The target is the Replication factor-A protein 1 N-terminal domain-containing protein from fabids.

Target sequence: MPVHLTPNAISAIVAGDVNSKPLVQVLDIKLIGNAQERYSLLISDAVSAEQAMLATQLNDIVKTGRVKKGSVIQLIDYVCSPIKNRKFVLSLVLH

Starting nanobody, numbered sequentially along the chain: EVQLVESGGGVVQPGGSLRLSCVASRIDVSRYITAWYRQTPGNQRDWLATILISGTTEYADSVKGRFTVSRDNAKNTVYLQMNSLRPEDTALYYCRDLNRDYWGQGTLVTVSS

Predicted starting complex, target first:
Amino acid sequence: MPVHLTPNAISAIVAGDVNSKPLVQVLDIKLIGNAQERYSLLISDAVSAEQAMLATQLNDIVKTGRVKKGSVIQLIDYVCSPIKNRKFVLSLVLH
Amino acid sequence: EVQLVESGGGVVQPGGSLRLSCVASRIDVSRYITAWYRQTPGNQRDWLATILISGTTEYADSVKGRFTVSRDNAKNTVYLQMNSLRPEDTALYYCRDLNRDYWGQGTLVTVSS
């Protein structure tokens, strides 16, 4: 069965939607941070792509390979600040 | 450098069909997500369709059933088949690599009555 994404999910989240549980695809994963392991995911809803920070309690999903480049994940708990720096943090996902 | 080149635009009557091509260089279209957009004067670029790495496709409601995105890996090309064209489909059409955020230069489609 084909796995579909949730188009326009990113724009909805940026506009303040925190209740949806959209399907997005991981396009890239980068290890960032100097003192503490931290992962940034490039995620896409098929319409656009956005960088999101992975909450550190989720690091193991990347380290164990359960989420990798190409994975489709469902965003369950997340926050996106509406201010200039627009911090998009993923706190719970299904994979 | 990654380069995307759109082609296949032109003038067509309402109800007609066109196939647009997006030829990629320096990237393998089978490993990246390619999307199509269009832009009319004075407006933002509107998303139309996307083909995922898996080959699964997503469509905007405005074109679903009329437009089909496909990929030919051997030619490193993504296509947009546009059927049942309407005057409101007149626009500059772009392909985009969502992974690296590269855009093509666009190809013009004019649907005139």
């Amino acid at each position: 069965m084909p796995v579909h994404l949730t188009p326009n999910a990113i724009s909805a989240i940026v506009a303040g939607d925190v209740n949806s549980k959209p399907l997005v695809q991981v396009l890239d994963i980068k290890l960032i941070g100097n003192a503490q392991e931290r992962y940034s995911l490039l995620i896409s809803d098929a319409v656009s792509a956005e960088q999101a920070m992975l909450a550190t309690q989720l690091n193991d999903i990347v380290k164990t390979g359960r989420v990798k480049k190409g994975s489709v994940i469902q965003l369950i708990d997340y926050v996106c600040s509406p201010i200039k720096n627009r911090k998009f943090v993923l706190s719970l996902v299904l994979h | 450098e990654v380069q995307l080149v759109e082609s296949g635009g032109g003038v067509v009557q309402p109800g007609g069909s066109l196939r647009l091509s997006c030829v990629a260089s320096r990237i393998d279209v089978s490993r990246y997500i390619t999307a199509w957009y269009r832009q009319t004067p004075g407006n933002q670029r509107d998303w139309l369709a996307t083909i995922l790495i898996s080959g699964t496709t997503e469509y905007a409601d405005s074109v679903k059933g009329r437009f089909t995105v496909s990929r030919d890996n051997a030619k490193n090309t993504v296509y947009l088949q546009m059927n049942s064209l309407r005057p409101e489909d007149t626009a500059l059409y772009y392909c985009r690599d969502l992974n690296r955020d590269y855009w093509g230069q666009g190809t013009l489609v004019t649907v005139s009555s």

All structures and binding outcomes here are computational predictions, and none has been measured.

## Design 1: Thr56→Leu

Swap in Thr56→Leu and the nanobody is predicted to end up a much weaker binder. In CDR2, Thr56 rests against target Pro2 and His4, whereas the leucine variant has no reliable pose. A longer, purely hydrophobic side chain may fit poorly beside this loop.

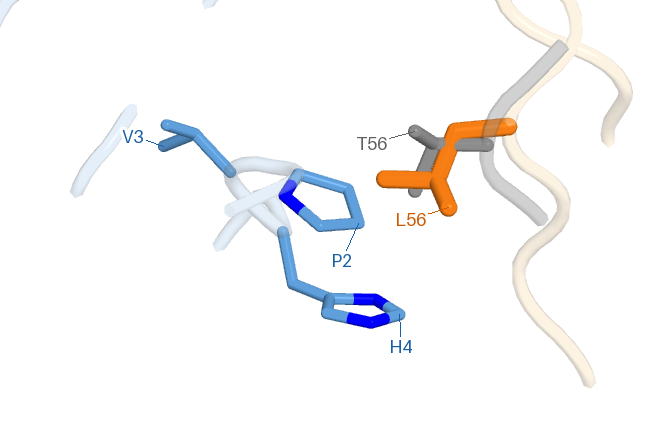
Thr56→Leu near target Pro2, Val3 and His4, with the old side chain gray, the new one orange and target residues blue. Only one of the repeated predictions is pictured each time, with dashes for its possible hydrogen bonds; the text counts only contacts that most of the models share.

## Design 2: Ala35→Tyr

The computed verdict on Ala35→Tyr is sharply reduced binding. Ala35, in CDR1, only grazes target Ala46, and with tyrosine the complex cannot be modelled confidently. Light contact need not mean spare room, and the ring probably crowds the target loop.

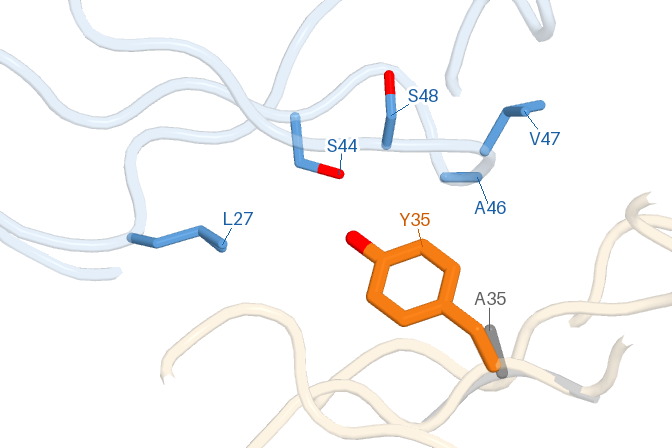
Ala35→Tyr overlaid on the parent pose, with target Leu27, Ser44, Ala46, Val47 and Ser48.

## Design 3: Glu58→Arg

With Glu58→Arg, the binder is predicted to hold the target far less firmly. Glu58, in CDR2, hydrogen-bonds to target His4 and the Leu5 backbone while packing against His4 and Ala46. Arginine yields no dependable pose, plausibly because it puts a long, positive hydrogen-bond donor where an acceptor is needed.

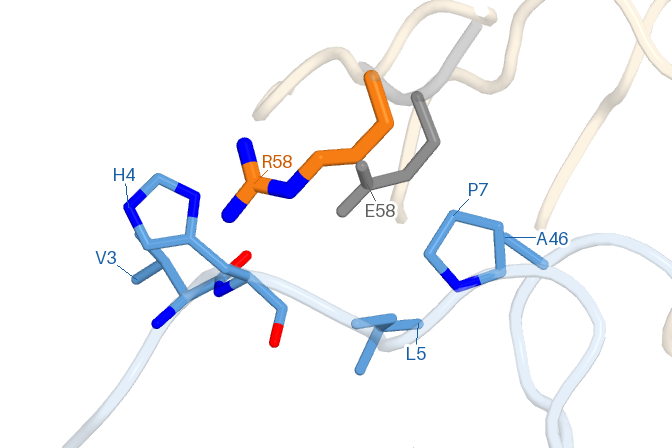
Glu58→Arg with target Val3, His4, Leu5, Pro7 and Ala46.

## Design 4: Glu58→Leu

The binder with Glu58→Leu is expected to bind much less avidly than the parent sequence. Leucine could offer packing, but its side chain can make neither of glutamate's hydrogen bonds, and the pose is again uncertain. Both replacements suggest that the carboxylate matters.

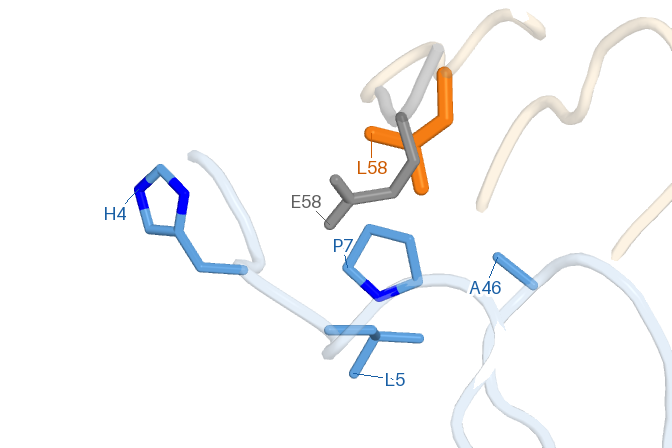
Glu58→Leu with target His4, Leu5, Pro7 and Ala46.

## Design 5: Thr50→Val

The Thr50→Val variant is dropped, with far worse predicted binding. Thr50, in CDR2, packs against target Ala46 and hydrogen-bonds to its backbone. Valine has nearly the same shape but gives no convincing complex, which points to the missing hydroxyl.

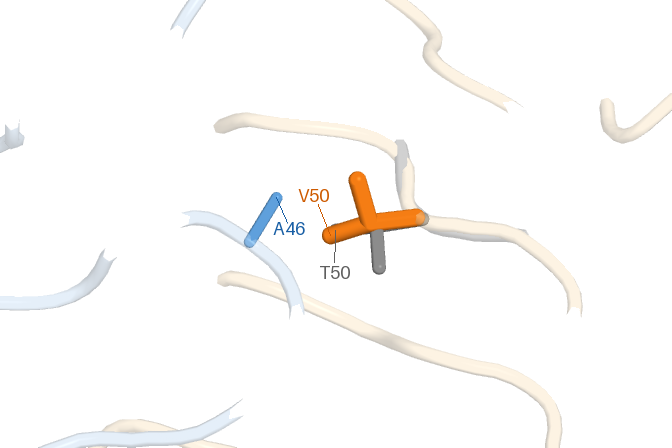
Thr50→Val overlaid on the parent pose, beside target Ala46.

## Design 6: Leu52→Arg

Incorporating Leu52→Arg is predicted to reduce affinity greatly. In CDR2, Leu52 makes a hydrophobic contact with target Leu5. No trustworthy pose emerges with arginine, whose length and charge probably suit that nonpolar neighbor poorly.

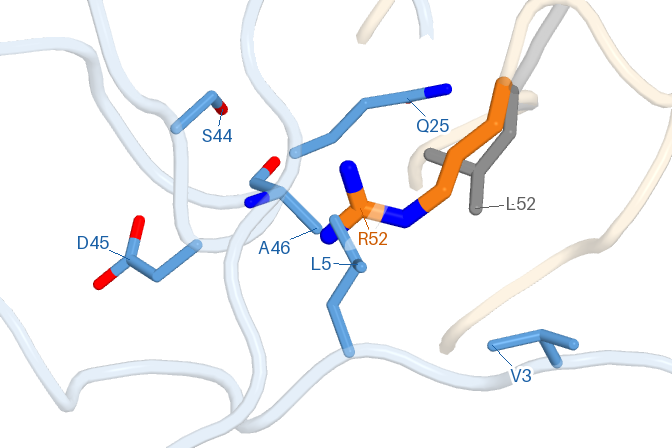
Leu52→Arg overlaid on the parent pose, with target Val3, Leu5, Gln25, Ser44, Asp45 and Ala46.

## Design 7: Ala35→Ser

Swap in Ala35→Ser and the model gives a weaker binder, though the loss is smaller than with tyrosine. Serine brushes target Ala46 just as alanine does, so the contacts do not explain it. The position may prefer a side chain that is nonpolar as well as small.

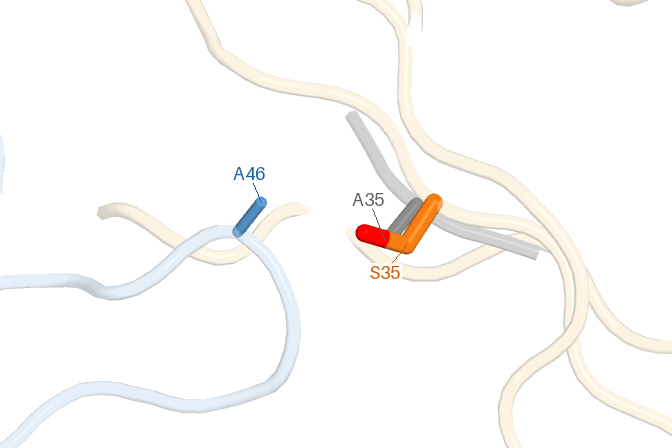
Ala35→Ser beside target Ala46.

## Design 8: Leu52→Ile

The computed verdict on Leu52→Ile is improved binding. Isoleucine keeps the contact with target Leu5 and also reaches Gln25, on a strand. Next door, binder Ile53 gains packing and a backbone hydrogen bond with Gln25. Branching closer to the backbone may seat CDR2 better without giving up hydrophobicity. This becomes the parent sequence.

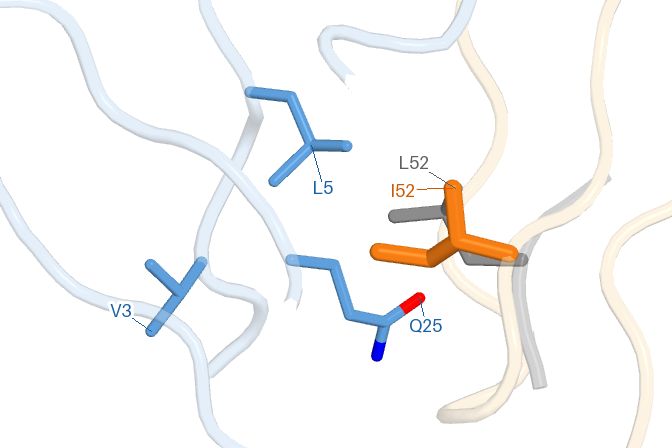
Leu52→Ile with target Val3, Leu5 and Gln25.

## Design 9: Ile52→Glu

With Ile52→Glu, the modelled binder holds the target far less firmly. Isoleucine's packing against target Leu5 and Gln25 gives way to an uncertain pose. Both charges have now fared badly here, consistent with a cost for burying a charged group beside Leu5.

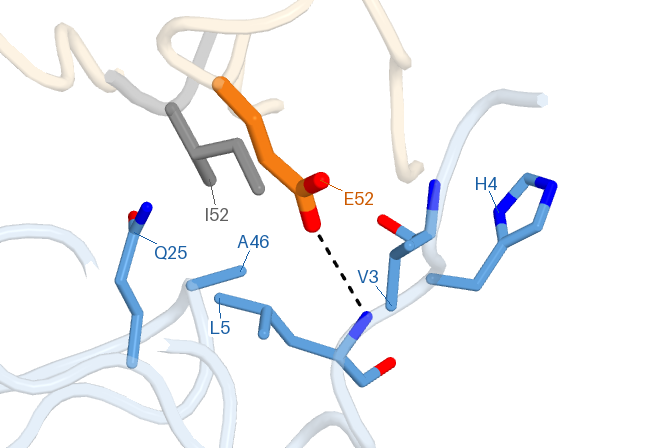
Ile52→Glu with target Val3, His4, Leu5, Gln25 and Ala46.

## Design 10: Thr50→Ser

The binder with Thr50→Ser is predicted to bind more avidly than the parent sequence. Serine retains both the packing and the backbone hydrogen bond at target Ala46. Meanwhile, binder Leu98 picks up contact with Ala46 and binder Trp47 loses its packing there. Given the valine result, the hydroxyl seems to be what counts, and shedding the methyl may let the loop settle. Ser50 is carried forward.

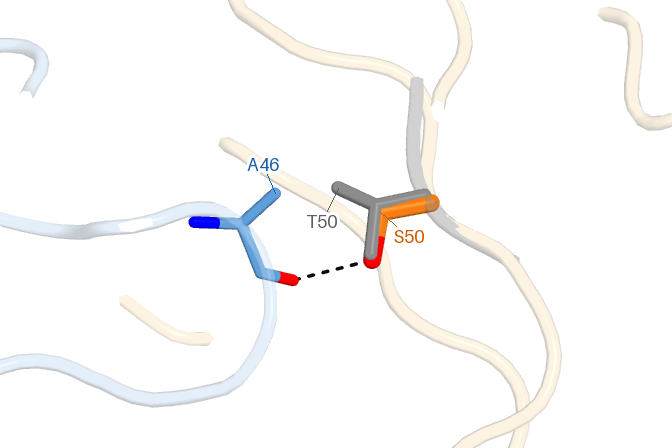
Thr50→Ser beside target Ala46.

## Design 11: Asn99→Gly

The Asn99→Gly variant shows no real gain or loss in predicted binding. Asn99, in CDR3, leans on target Leu27, while glycine only skims Leu27 and Leu42. Binder Leu98 also loses contact with target Val47. Neither lost contact seems to matter much, and the parent sequence stays.

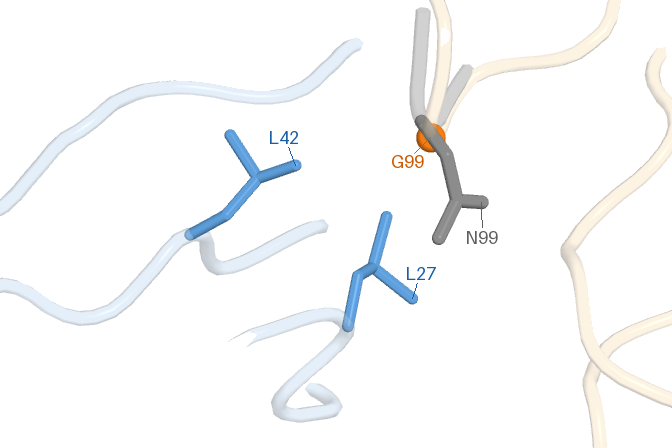
Asn99→Gly with target Leu27 and Leu42.

## Design 12: Ile52→Phe

Incorporating Ile52→Phe is expected to cut affinity sharply. Where isoleucine fits against target Leu5 and Gln25, phenylalanine gives no reliable arrangement. Hydrophobicity alone appears insufficient, and the rigid ring is probably too bulky.

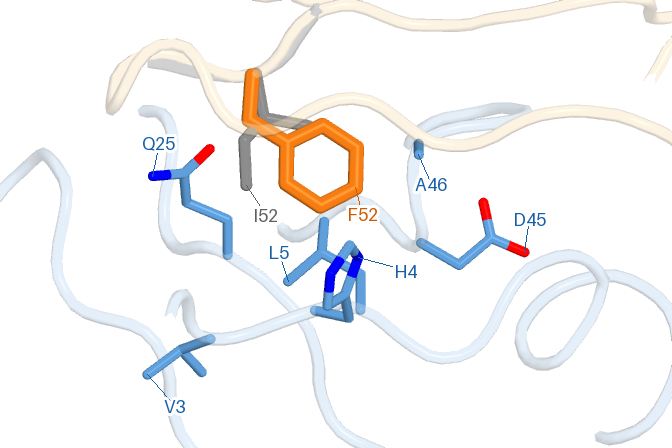
Ile52→Phe overlaid on the parent pose, with target Val3, His4, Leu5, Gln25, Asp45 and Ala46.

## Design 13: Tyr32→Asp

Swap in Tyr32→Asp and the prediction is a stronger binder. Tyr32, in CDR1, has no consistent target contact, whereas aspartate forms a salt bridge with target Lys69. That lysine also gains a hydrogen bond to the binder's Arg31 backbone and packing from binder Ile53, though binder Leu98 loses contact with target Val47. The negative charge plausibly helps draw Lys69 into the interface. This is the new parent sequence.

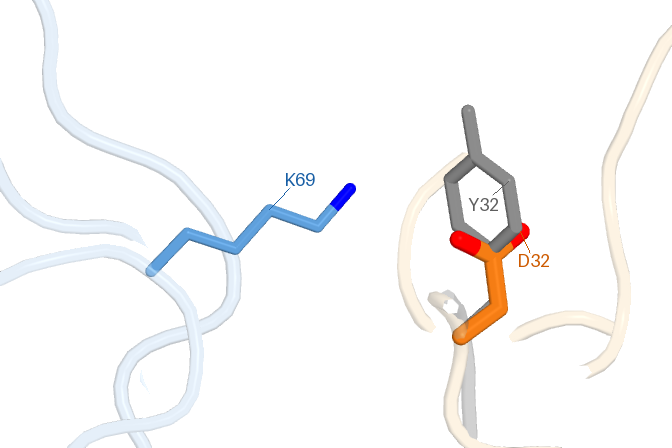
Tyr32→Asp with target Lys69.

## Design 14: Asn99→Ser

The computed verdict on Asn99→Ser is essentially unchanged binding. Serine trades asparagine's packing on target Leu27 for glancing contact with Leu27 and Leu42. The binder loses its salt bridge and backbone hydrogen bond to target Lys69, and Ile52 slips off target Gln25. New contacts from binder Ile33 to target Ala46 and binder Thr56 to target Pro2 may compensate. Asn99 stays.

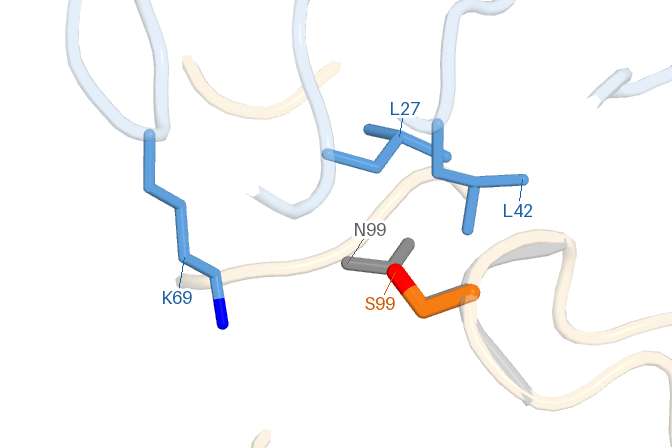
Asn99→Ser with target Leu27, Leu42 and Lys69.

## Design 15: Ala35→Arg

With Ala35→Arg, the binder is expected to hold the target much less firmly. Alanine's faint touch on target Ala46 is replaced by an unresolved pose. As with tyrosine, a large side chain probably has nowhere to go, and this one adds a charge.

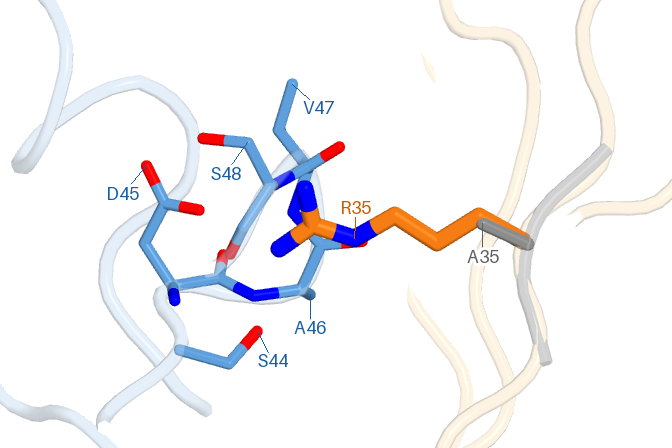
Ala35→Arg overlaid on the parent pose, with target Ser44, Asp45, Ala46, Val47 and Ser48.

## Design 16: Leu98→Gly

The binder with Leu98→Gly is predicted to bind far less avidly than the parent sequence. Leu98, in CDR3, packs against target Ala46 and Ser48, while glycine merely brushes Leu27, Leu42 and Ala49. Binder Ile33 gains contact with Ala46, but binder Asp32 and Ile53 lose target Lys69, and binder Asn99 loses Leu27. Removing leucine likely leaves a gap and loosens the surrounding interface.

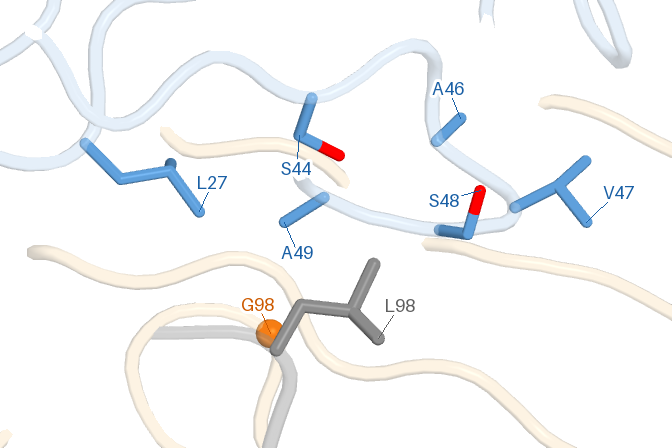
Leu98→Gly with target Leu27, Ser44, Ala46, Val47, Ser48 and Ala49.

## Design 17: Thr57→Ser

The Thr57→Ser variant comes out about level in predicted binding and is not adopted. Either residue at this CDR2 position only grazes target His4, so the methyl group probably contributes little.

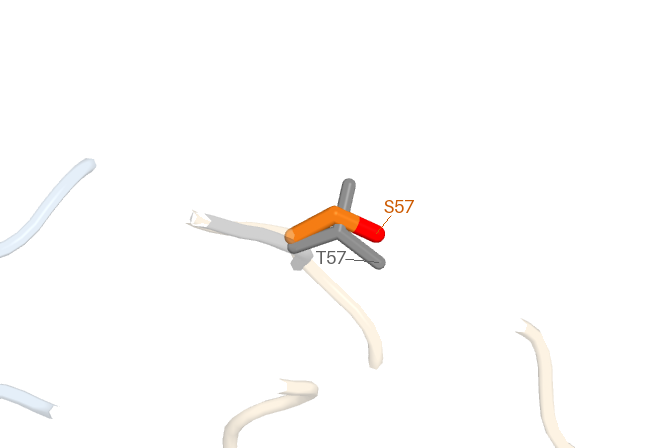
Thr57→Ser, with no target residue close enough to be drawn.

## Design 18: Asn99→Tyr

Incorporating Asn99→Tyr is not expected to alter affinity appreciably. Tyrosine keeps the contact with target Leu27 and extends to Asp28, and binder Ile33 gains target Ala46. The salt bridge from binder Asp32 to target Lys69 disappears. With glycine, serine and tyrosine all neutral, position 99 looks permissive, and the parent sequence is retained.

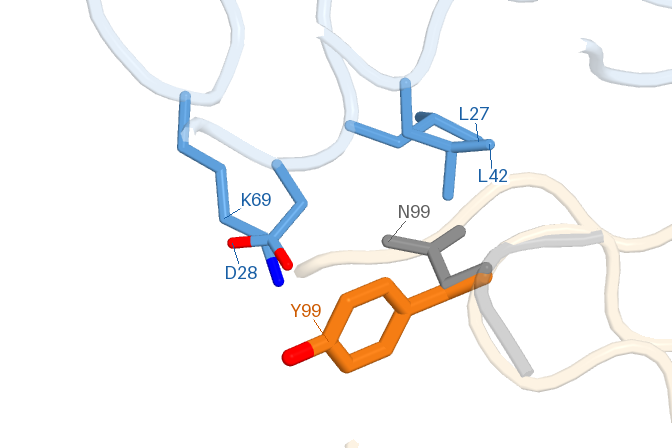
Asn99→Tyr with target Leu27, Asp28, Leu42 and Lys69.

## What the predictions favor

The best overall is design 13, carrying Tyr32→Asp/Thr50→Ser/Leu52→Ile. It has a confidently modelled interface and is predicted to bind far better than the starting nanobody.

Final sequence: EVQLVESGGGVVQPGGSLRLSCVASRIDVSRDITAWYRQTPGNQRDWLASIIISGTTEYADSVKGRFTVSRDNAKNTVYLQMNSLRPEDTALYYCRDLNRDYWGQGTLVTVSS

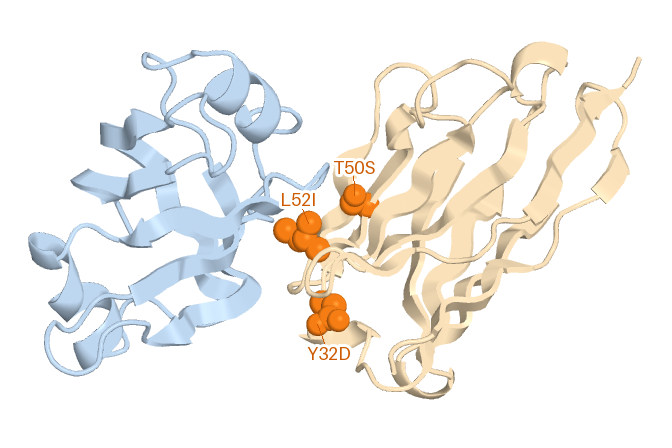
The final complex, with the target pale blue, the binder pale orange and the side chains that differ from the start as orange spheres.

The predictions favor a close fit around the target's Ala46–Ser48 loop. On the binder, that means a small hydroxyl side chain at 50, preferably serine, alanine at 35, and leucine's bulk at 98. Framework residues Tyr37 and Trp47 hydrogen-bond to the backbone of target Val47 and Ala46, respectively, though neither was varied.

Along target His4, Leu5 and Gln25, the favored binder residues are glutamate at 58 for its hydrogen bonds, threonine over leucine at 56, and a compact aliphatic residue at 52, with isoleucine the best tried. Aspartate at binder position 32 is favored opposite target Lys69, although two variants lose that salt bridge with little predicted cost, so it may not explain the whole gain.

Binder position 99 tolerates varied side chains, and 57 accepts serine. The changes to avoid, by these predictions, are enlarging Ala35, putting a charge or aromatic ring at 52, stripping the hydrogen-bonding groups from 50 or 58, and removing the side chain at 98.